# A nanobody against a Sutterella Arm DNA-binding domain

The target is an Arm DNA-binding domain-containing protein from Sutterella.

Target sequence: MSKNLSTRKIAALRPREKRYTVTDSHGLTLRVYPSGVKSWCLRISYGGRVTDLSLGRWPEVSLMQARQLARRNRQAPEGVDRRRHPLHPCR

Starting nanobody, numbered sequentially like the target rather than by an antibody scheme: QVQLQESGGGLVQPGGSLRLSCAASGSTSGISLMGWYRQPPGKQREWVATITEEDLIYYADSVKGRFAISRDNAKNTVYLQMNDLKPEDTAVYYCNAETSSSISWGQGTQVTVSS

Predicted starting complex, target first:
Amino acid sequence: MSKNLSTRKIAALRPREKRYTVTDSHGLTLRVYPSGVKSWCLRISYGGRVTDLSLGRWPEVSLMQARQLARRNRQAPEGVDRRRHPLHPCR
Amino acid sequence: QVQLQESGGGLVQPGGSLRLSCAASGSTSGISLMGWYRQPPGKQREWVATITEEDLIYYADSVKGRFAISRDNAKNTVYLQMNDLKPEDTAVYYCNAETSSSISWGQGTQVTVSS
Repeated sequence: MSKNLSTRKIAALRPREKRYTVTDSHGLTLRVYPSGVKSWCLRISYGGRVTDLSLGRWPEVSLMQARQLARRNRQAPEGVDRRRHPLHPCR
Repeated sequence: QVQLQESGGGLVQPGGSLRLSCAASGSTSGISLMGWYRQPPGKQREWVATITEEDLIYYADSVKGRFAISRDNAKNTVYLQMNDLKPEDTAVYYCNAETSSSISWGQGTQVTVSS
């Protein structure tokens, strides 16, 4: 299983004129905005429906924290308590 | 496993300074970053500062210019120099350390800024 990101690589990502996305693994991506904001996004599937979930901003949420959040959300997609951890769309 | 111990918290008047320490022990050679977080009374834990293994440093906006993170690799210790402290900085301060496979947290140290 290949993981594309490292803390060093993330720190080196520069903003561009348009938002772009870099993939880590298993639906976890980092969106890099023209402002310089780097936001974690997780693509997950519930019974055939695809949902994009925001996991927060780097470095406030580190790479390892984002991977742990992604694993948690993949392992319990139907049982996620939306009151404690509501879905926040990536945008 | 990495074990973390914070120290240096205490009671200080507004405008004062404190220096927090976070000593890492155990399997420290794989640490890719260390950071400071804080939990104010009745609030969720919030990020304060990060230092990477390449010595890249990041701060939350609320502490920029007042706080300085640094590292002493010989002692496996990260510091948070906190200057011009405000009542809003009152919190339990937590250190963390990350490897490629794990996150470790300290037990926290109380900082109280009060007249």

All structures and binding changes here are computed predictions, not measurements.

## The loops facing the target's helices

Problem: Is Leu33Gly + Ser100Trp predicted to bind better or worse than the starting nanobody, the current lead?

Solution: Far worse, with no reliable pose. In the lead, Leu33 in CDR1 packs against target Thr7, while Ser100 in CDR3 grazes target Met64 and Arg67. Glycine removes a packing side chain and tryptophan adds considerable bulk, so either could be responsible.

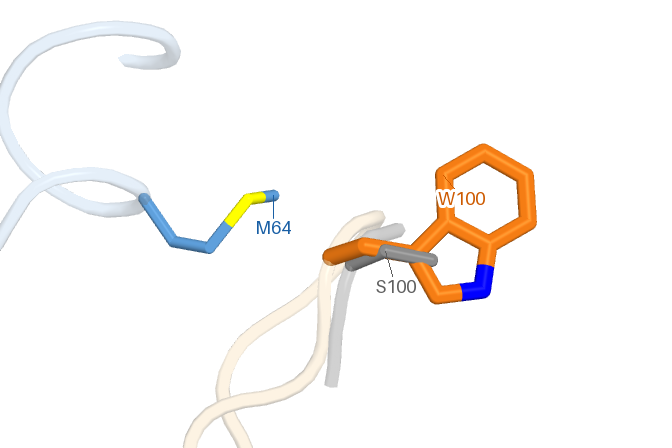
Ser100Trp overlaid on the earlier pose near Met64, with the old side chain gray, the new one orange and target residues blue. Dashes in these pictures mark polar contacts in a single prediction; a bond that most other predictions lack is treated as absent in the text.

Problem: Can Ser32Thr + Thr99Asp out-bind the current lead in the prediction?

Solution: No, it falls short. Before and after, position 32 in CDR1 only brushes target Thr7, and position 99 in CDR3 only brushes target Met64. These contacts do not explain the decline.

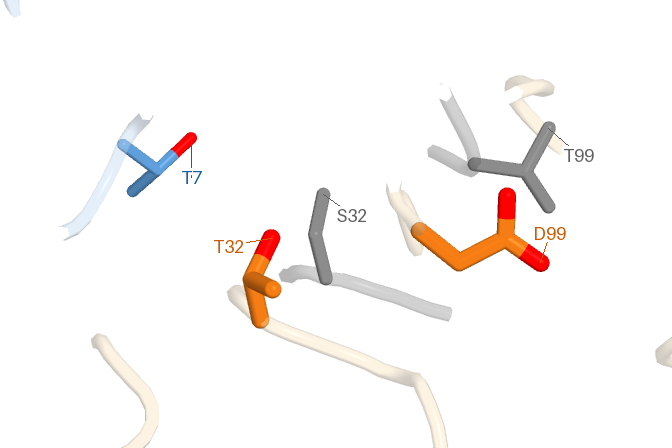
Ser32Thr + Thr99Asp, shown with target Thr7.

Problem: True or false: relative to the current lead, Glu54Tyr + Ser100Phe is expected to favor binding.

Solution: False; it is expected to disfavor binding greatly, and its placement is uncertain. Glu54 in CDR2 originally packs against target Arg8. The design removes that acid and also puts a ring beside target Met64, leaving the two effects entangled.

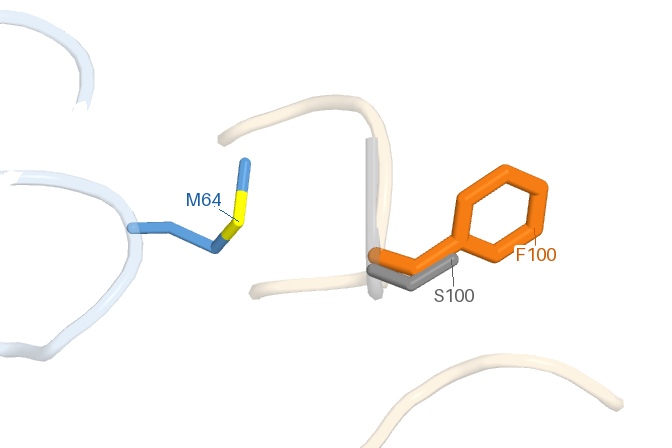
Ser100Phe overlaid on the earlier pose near target Met64.

Problem: Does Ser100Trp alone leave modelled binding better or worse than the current lead's?

Solution: Far worse, again without a dependable pose. This replacement is damaging even with Leu33 intact. Serine's light touch on target Met64 and Arg67 apparently does not mean there is room for an indole ring.

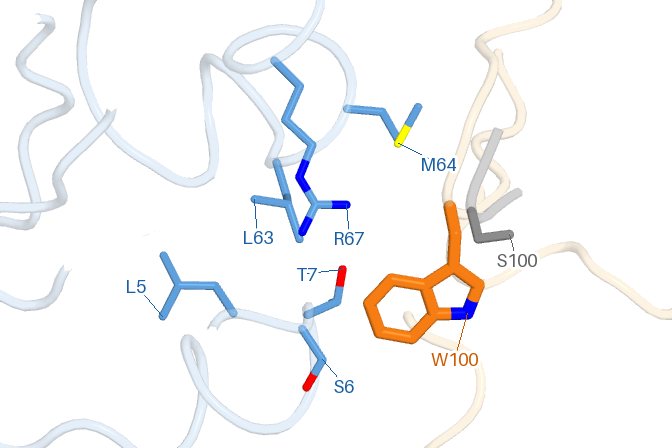
Ser100Trp overlaid on the earlier pose among target Thr7, Leu63, Met64 and Arg67.

Problem: Is Ser100Phe alone predicted to out-bind the current lead?

Solution: No, it falls far short, and no convincing complex emerges. Both aromatics tried here fare badly, suggesting that the spot beside target Met64 needs a small residue. This could also account for the earlier pair, which leaves the effect of Glu54Tyr unknown.

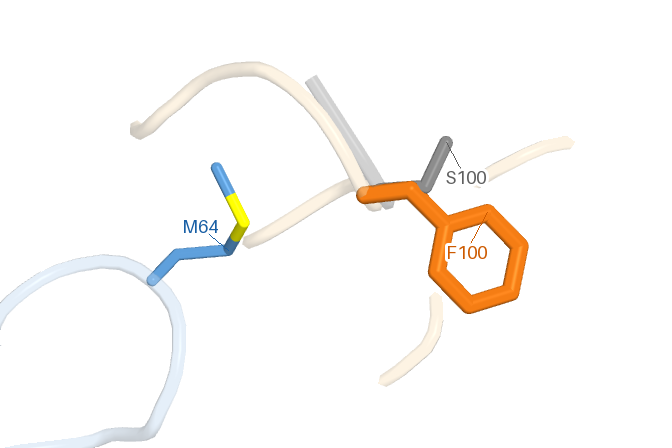
Ser100Phe on its own, overlaid on the earlier pose beside target Met64.

## CDR2 and the surrounding contacts

Problem: True or false: Tyr58Gly would improve on the current lead's computed binding.

Solution: False; computed binding is much poorer, with no trustworthy pose. Tyr58 in CDR2 rests against Trp58 and Pro59 in a target loop. Aromatic rings pack well on tryptophan and proline, and glycine probably gives up that surface while loosening the backbone.

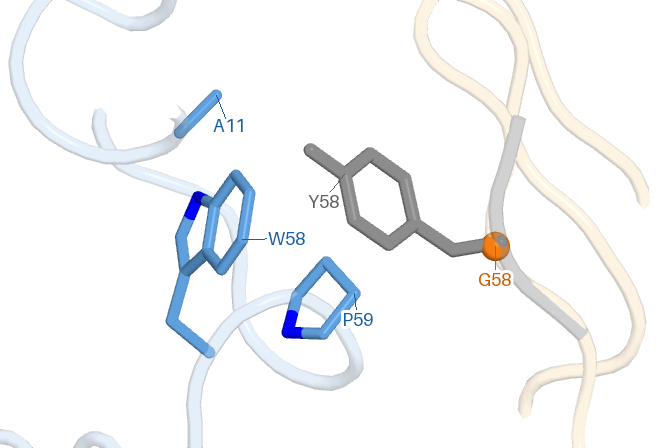
Tyr58Gly overlaid on the earlier pose by target Ala11, Trp58 and Pro59.

Problem: Compared with the current lead, is Ile103Gln expected to bind better or worse?

Solution: Far worse, and the pose is unresolved. Ile103 in CDR3 packs against Met64 and Gln65 on a target helix. Glutamine's polar amide is likely a poor substitute for hydrocarbon on that surface.

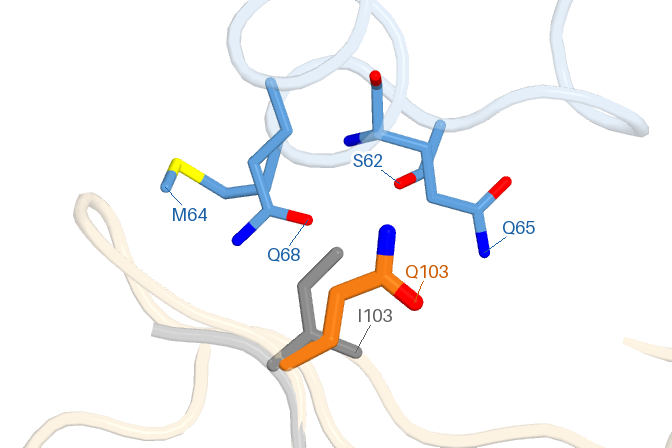
Ile103Gln overlaid on the earlier pose near target Met64, Gln65 and Gln68.

Problem: Can Glu54Phe + Ser101Thr beat the current lead in predicted binding?

Solution: Yes, it can, and it becomes the current lead. Phe54 packs on target Arg8 as glutamate did, and Thr101 in CDR3 skims target Met64 as serine did. A ring can lie favorably along arginine's chain and flat charged tip, which may help, but neither replacement is tested alone.

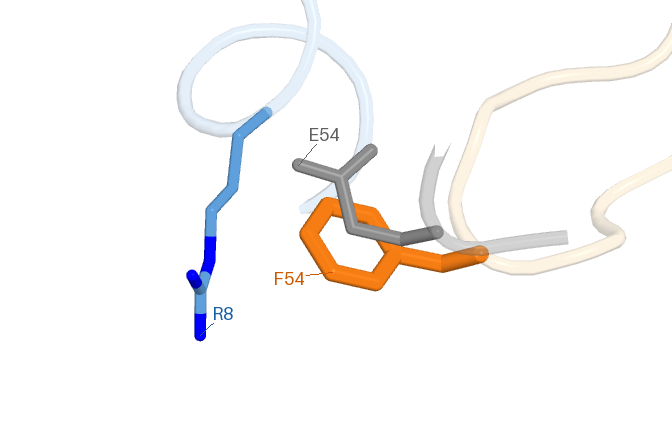
Glu54Phe beside target Arg8.

Problem: True or false: Tyr58Lys + Ser102Asp is modelled to bind more strongly than the current lead.

Solution: False; modelled binding drops sharply, and the nanobody cannot be placed reliably. Lysine removes the ring from target Trp58 and Pro59, while aspartate adds charge where Ser102 in CDR3 grazes target Met64. Losing the ring fits the glycine result, though either replacement could contribute.

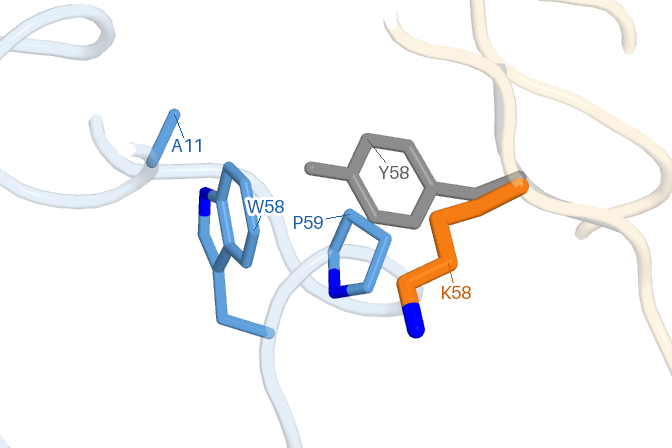
Tyr58Lys overlaid on the earlier pose by target Trp58 and Pro59.

Problem: Does Ser32Arg + Glu98Gln make predicted binding better or worse than the current lead's?

Solution: Far worse, with no credible pose. In the lead, Glu98 in CDR3 hydrogen-bonds to target Ser62 and packs on target Met64, while Ser32 just reaches target Thr7. Neutralizing the former or enlarging the latter could each upset the fit.

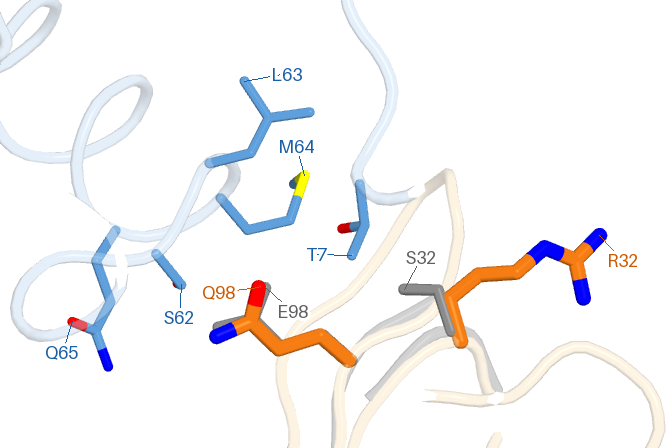
Ser32Arg + Glu98Gln overlaid on the earlier pose near target Thr7, Ser62 and Met64.

Problem: Is Ser32Arg alone expected to out-bind the current lead?

Solution: No, it falls far short, and its pose is doubtful too. Arginine may be too long for the space by target Thr7, or be repelled by nearby target Arg8. Since it does this much harm alone, the previous design says little about Glu98Gln.

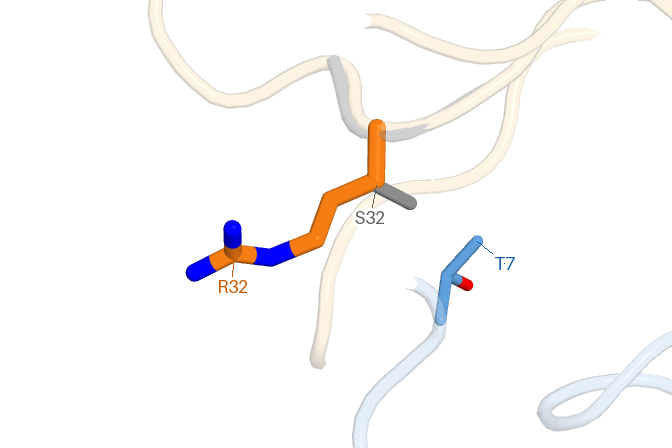
Ser32Arg overlaid on the earlier pose beside target Thr7.

Problem: True or false: relative to the current lead, Tyr58Trp would favor binding in the prediction.

Solution: False; predicted binding is about equal, so the lead keeps tyrosine. Tryptophan preserves the packing on target Trp58 and Pro59. Together with the glycine and lysine designs, this suggests that an aromatic face matters, while a larger one adds little.

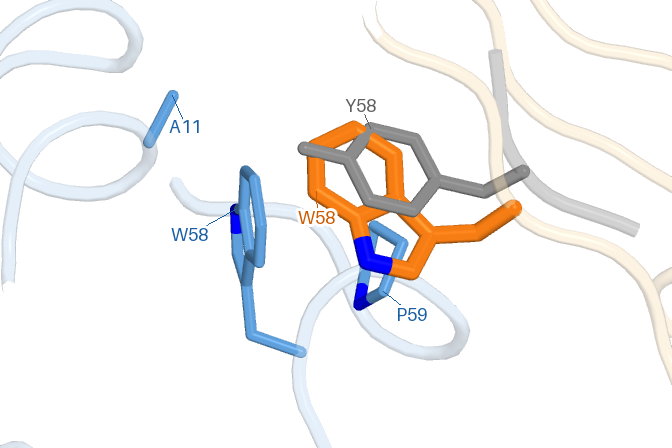
Tyr58Trp against target Trp58 and Pro59.

## Around target Arg8 and the Ser62 to Gln68 stretch

Problem: Is computed binding better or worse than the current lead's with Glu53Asp?

Solution: Better, and the replacement is carried forward. Glu53 in CDR2 has no consistent target contact, whereas Asp53 lightly touches target Arg8. Neighboring Phe54 also gains packing on target Thr7 and Ala11. The shorter acid may let the loop settle against this helix while keeping a negative charge near the arginine.

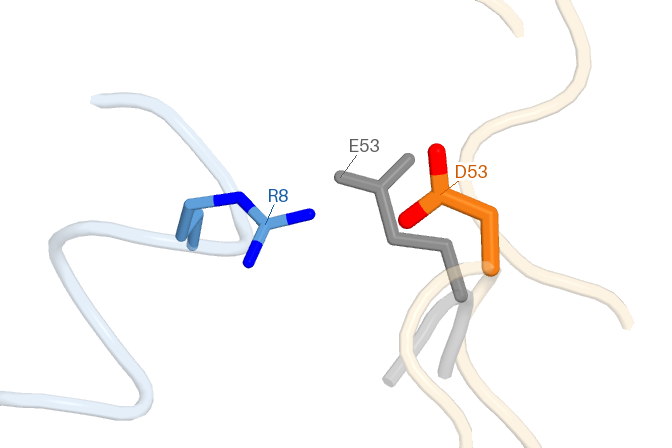
Glu53Asp near target Arg8.

Problem: Can Ile103Leu surpass the current lead in modelled binding?

Solution: Yes, it can, and it takes over as lead. Ile103 by now packs on target Met64, Gln65 and Gln68, while leucine retains only Gln65. However, the nanobody's Thr50 gains packing on target Pro59, and its Glu98 gains a hydrogen bond to the target Met64 backbone. Leucine stays hydrophobic, unlike glutamine, and its different branching may seat the whole nanobody better.

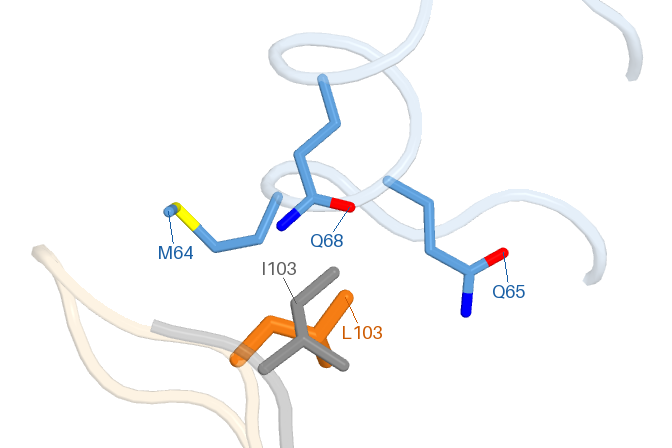
Ile103Leu with target Met64, Gln65 and Gln68.

Problem: True or false: Glu98Asp is predicted to strengthen binding over the current lead.

Solution: False; it is predicted to weaken binding severely, leaving no well-defined pose. Glu98 hydrogen-bonds to target Ser62 and the Met64 backbone, and also packs on Met64. Aspartate keeps the charge but is a carbon shorter, so it probably cannot reach the same partners.

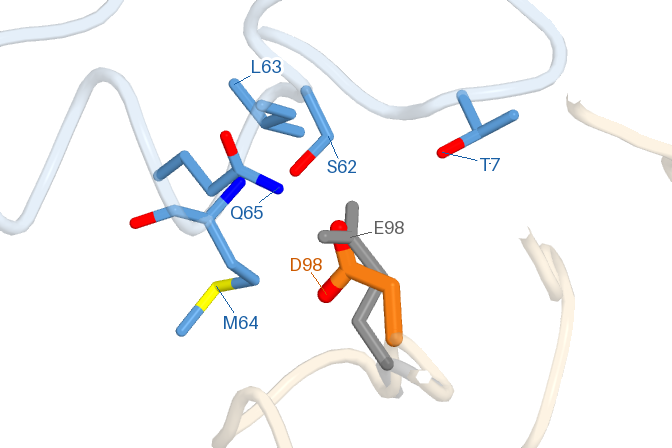
Glu98Asp overlaid on the earlier pose near target Ser62 and Met64.

Problem: Should Thr50Met + Phe54Tyr bind better or worse than the current lead, as modelled?

Solution: Worse. Met50 in CDR2 packs on target Pro59 as threonine did. Tyr54 keeps the packing on target Arg8 and adds a hydrogen bond to it, but loses phenylalanine's contact with target Thr7 and Ala11. The nanobody's framework Tyr37 also loses its hydrogen bond to the target Glu60 backbone. The new bond apparently fails to offset these losses, which could stem from either replacement.

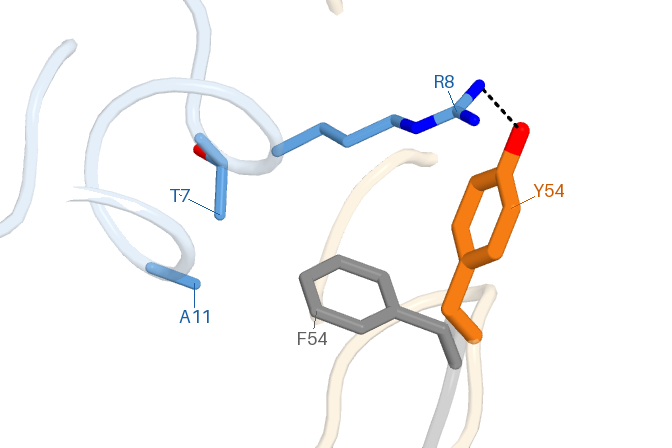
Phe54Tyr beside target Thr7, Arg8 and Ala11.

Problem: Is Asp53Arg + Glu98Ser expected to out-bind the current lead?

Solution: No, it falls far short, with no clear binding position. Arginine puts a positive charge where Asp53 approaches target Arg8, and serine is probably too short to keep Glu98's hydrogen bonds to target Ser62 and Met64. The latter fits the aspartate result, but the two effects are not separated.

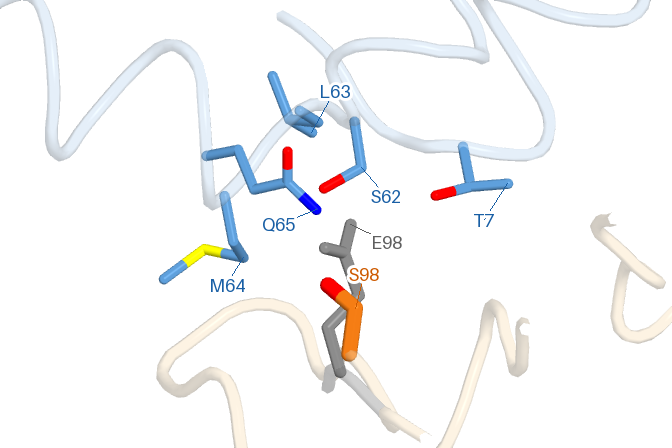
Glu98Ser overlaid on the earlier pose near target Ser62 and Met64.

## What the target asks of a binder

The best design carries Glu53Asp + Glu54Phe + Ser101Thr + Ile103Leu. It has a confidently modelled interface and is predicted to bind far better than the starting nanobody.

Final sequence: QVQLQESGGGLVQPGGSLRLSCAASGSTSGISLMGWYRQPPGKQREWVATITDFDLIYYADSVKGRFAISRDNAKNTVYLQMNDLKPEDTAVYYCNAETSTSLSWGQGTQVTVSS

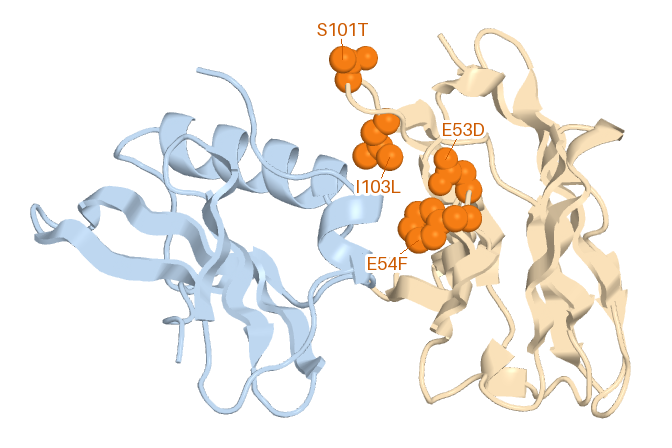
The whole final complex, with the target pale blue, the nanobody pale orange and side chains that differ from the start as orange spheres.

Along the target's Ser62 to Gln65 stretch, the predictions favor glutamate at binder position 98, long enough to hydrogen-bond to Ser62 and the Met64 backbone. They also favor a hydrophobic residue at binder position 103 against Gln65, with leucine ahead of isoleucine.

At target Trp58 and Pro59, they favor an aromatic at binder position 58, either tyrosine or tryptophan. The binder's Trp47 and Thr50 also pack on Pro59, and its Tyr37 hydrogen-bonds to target Gln65 and the Glu60 backbone, though none of these is varied alone.

On the target helix bearing Thr7, Arg8 and Ala11, the favored binder has aspartate at 53 and phenylalanine at 54, although the latter's benefit is never separated from Ser101Thr. Its Ser32 ends up hydrogen-bonded to target Thr7, and its Leu33 packs on target Thr7 and Ser62.

In the binder, the predictions argue against arginine at 32, removing the ring at 58, shortening Glu98, aromatic bulk at 100 and a polar amide at 103.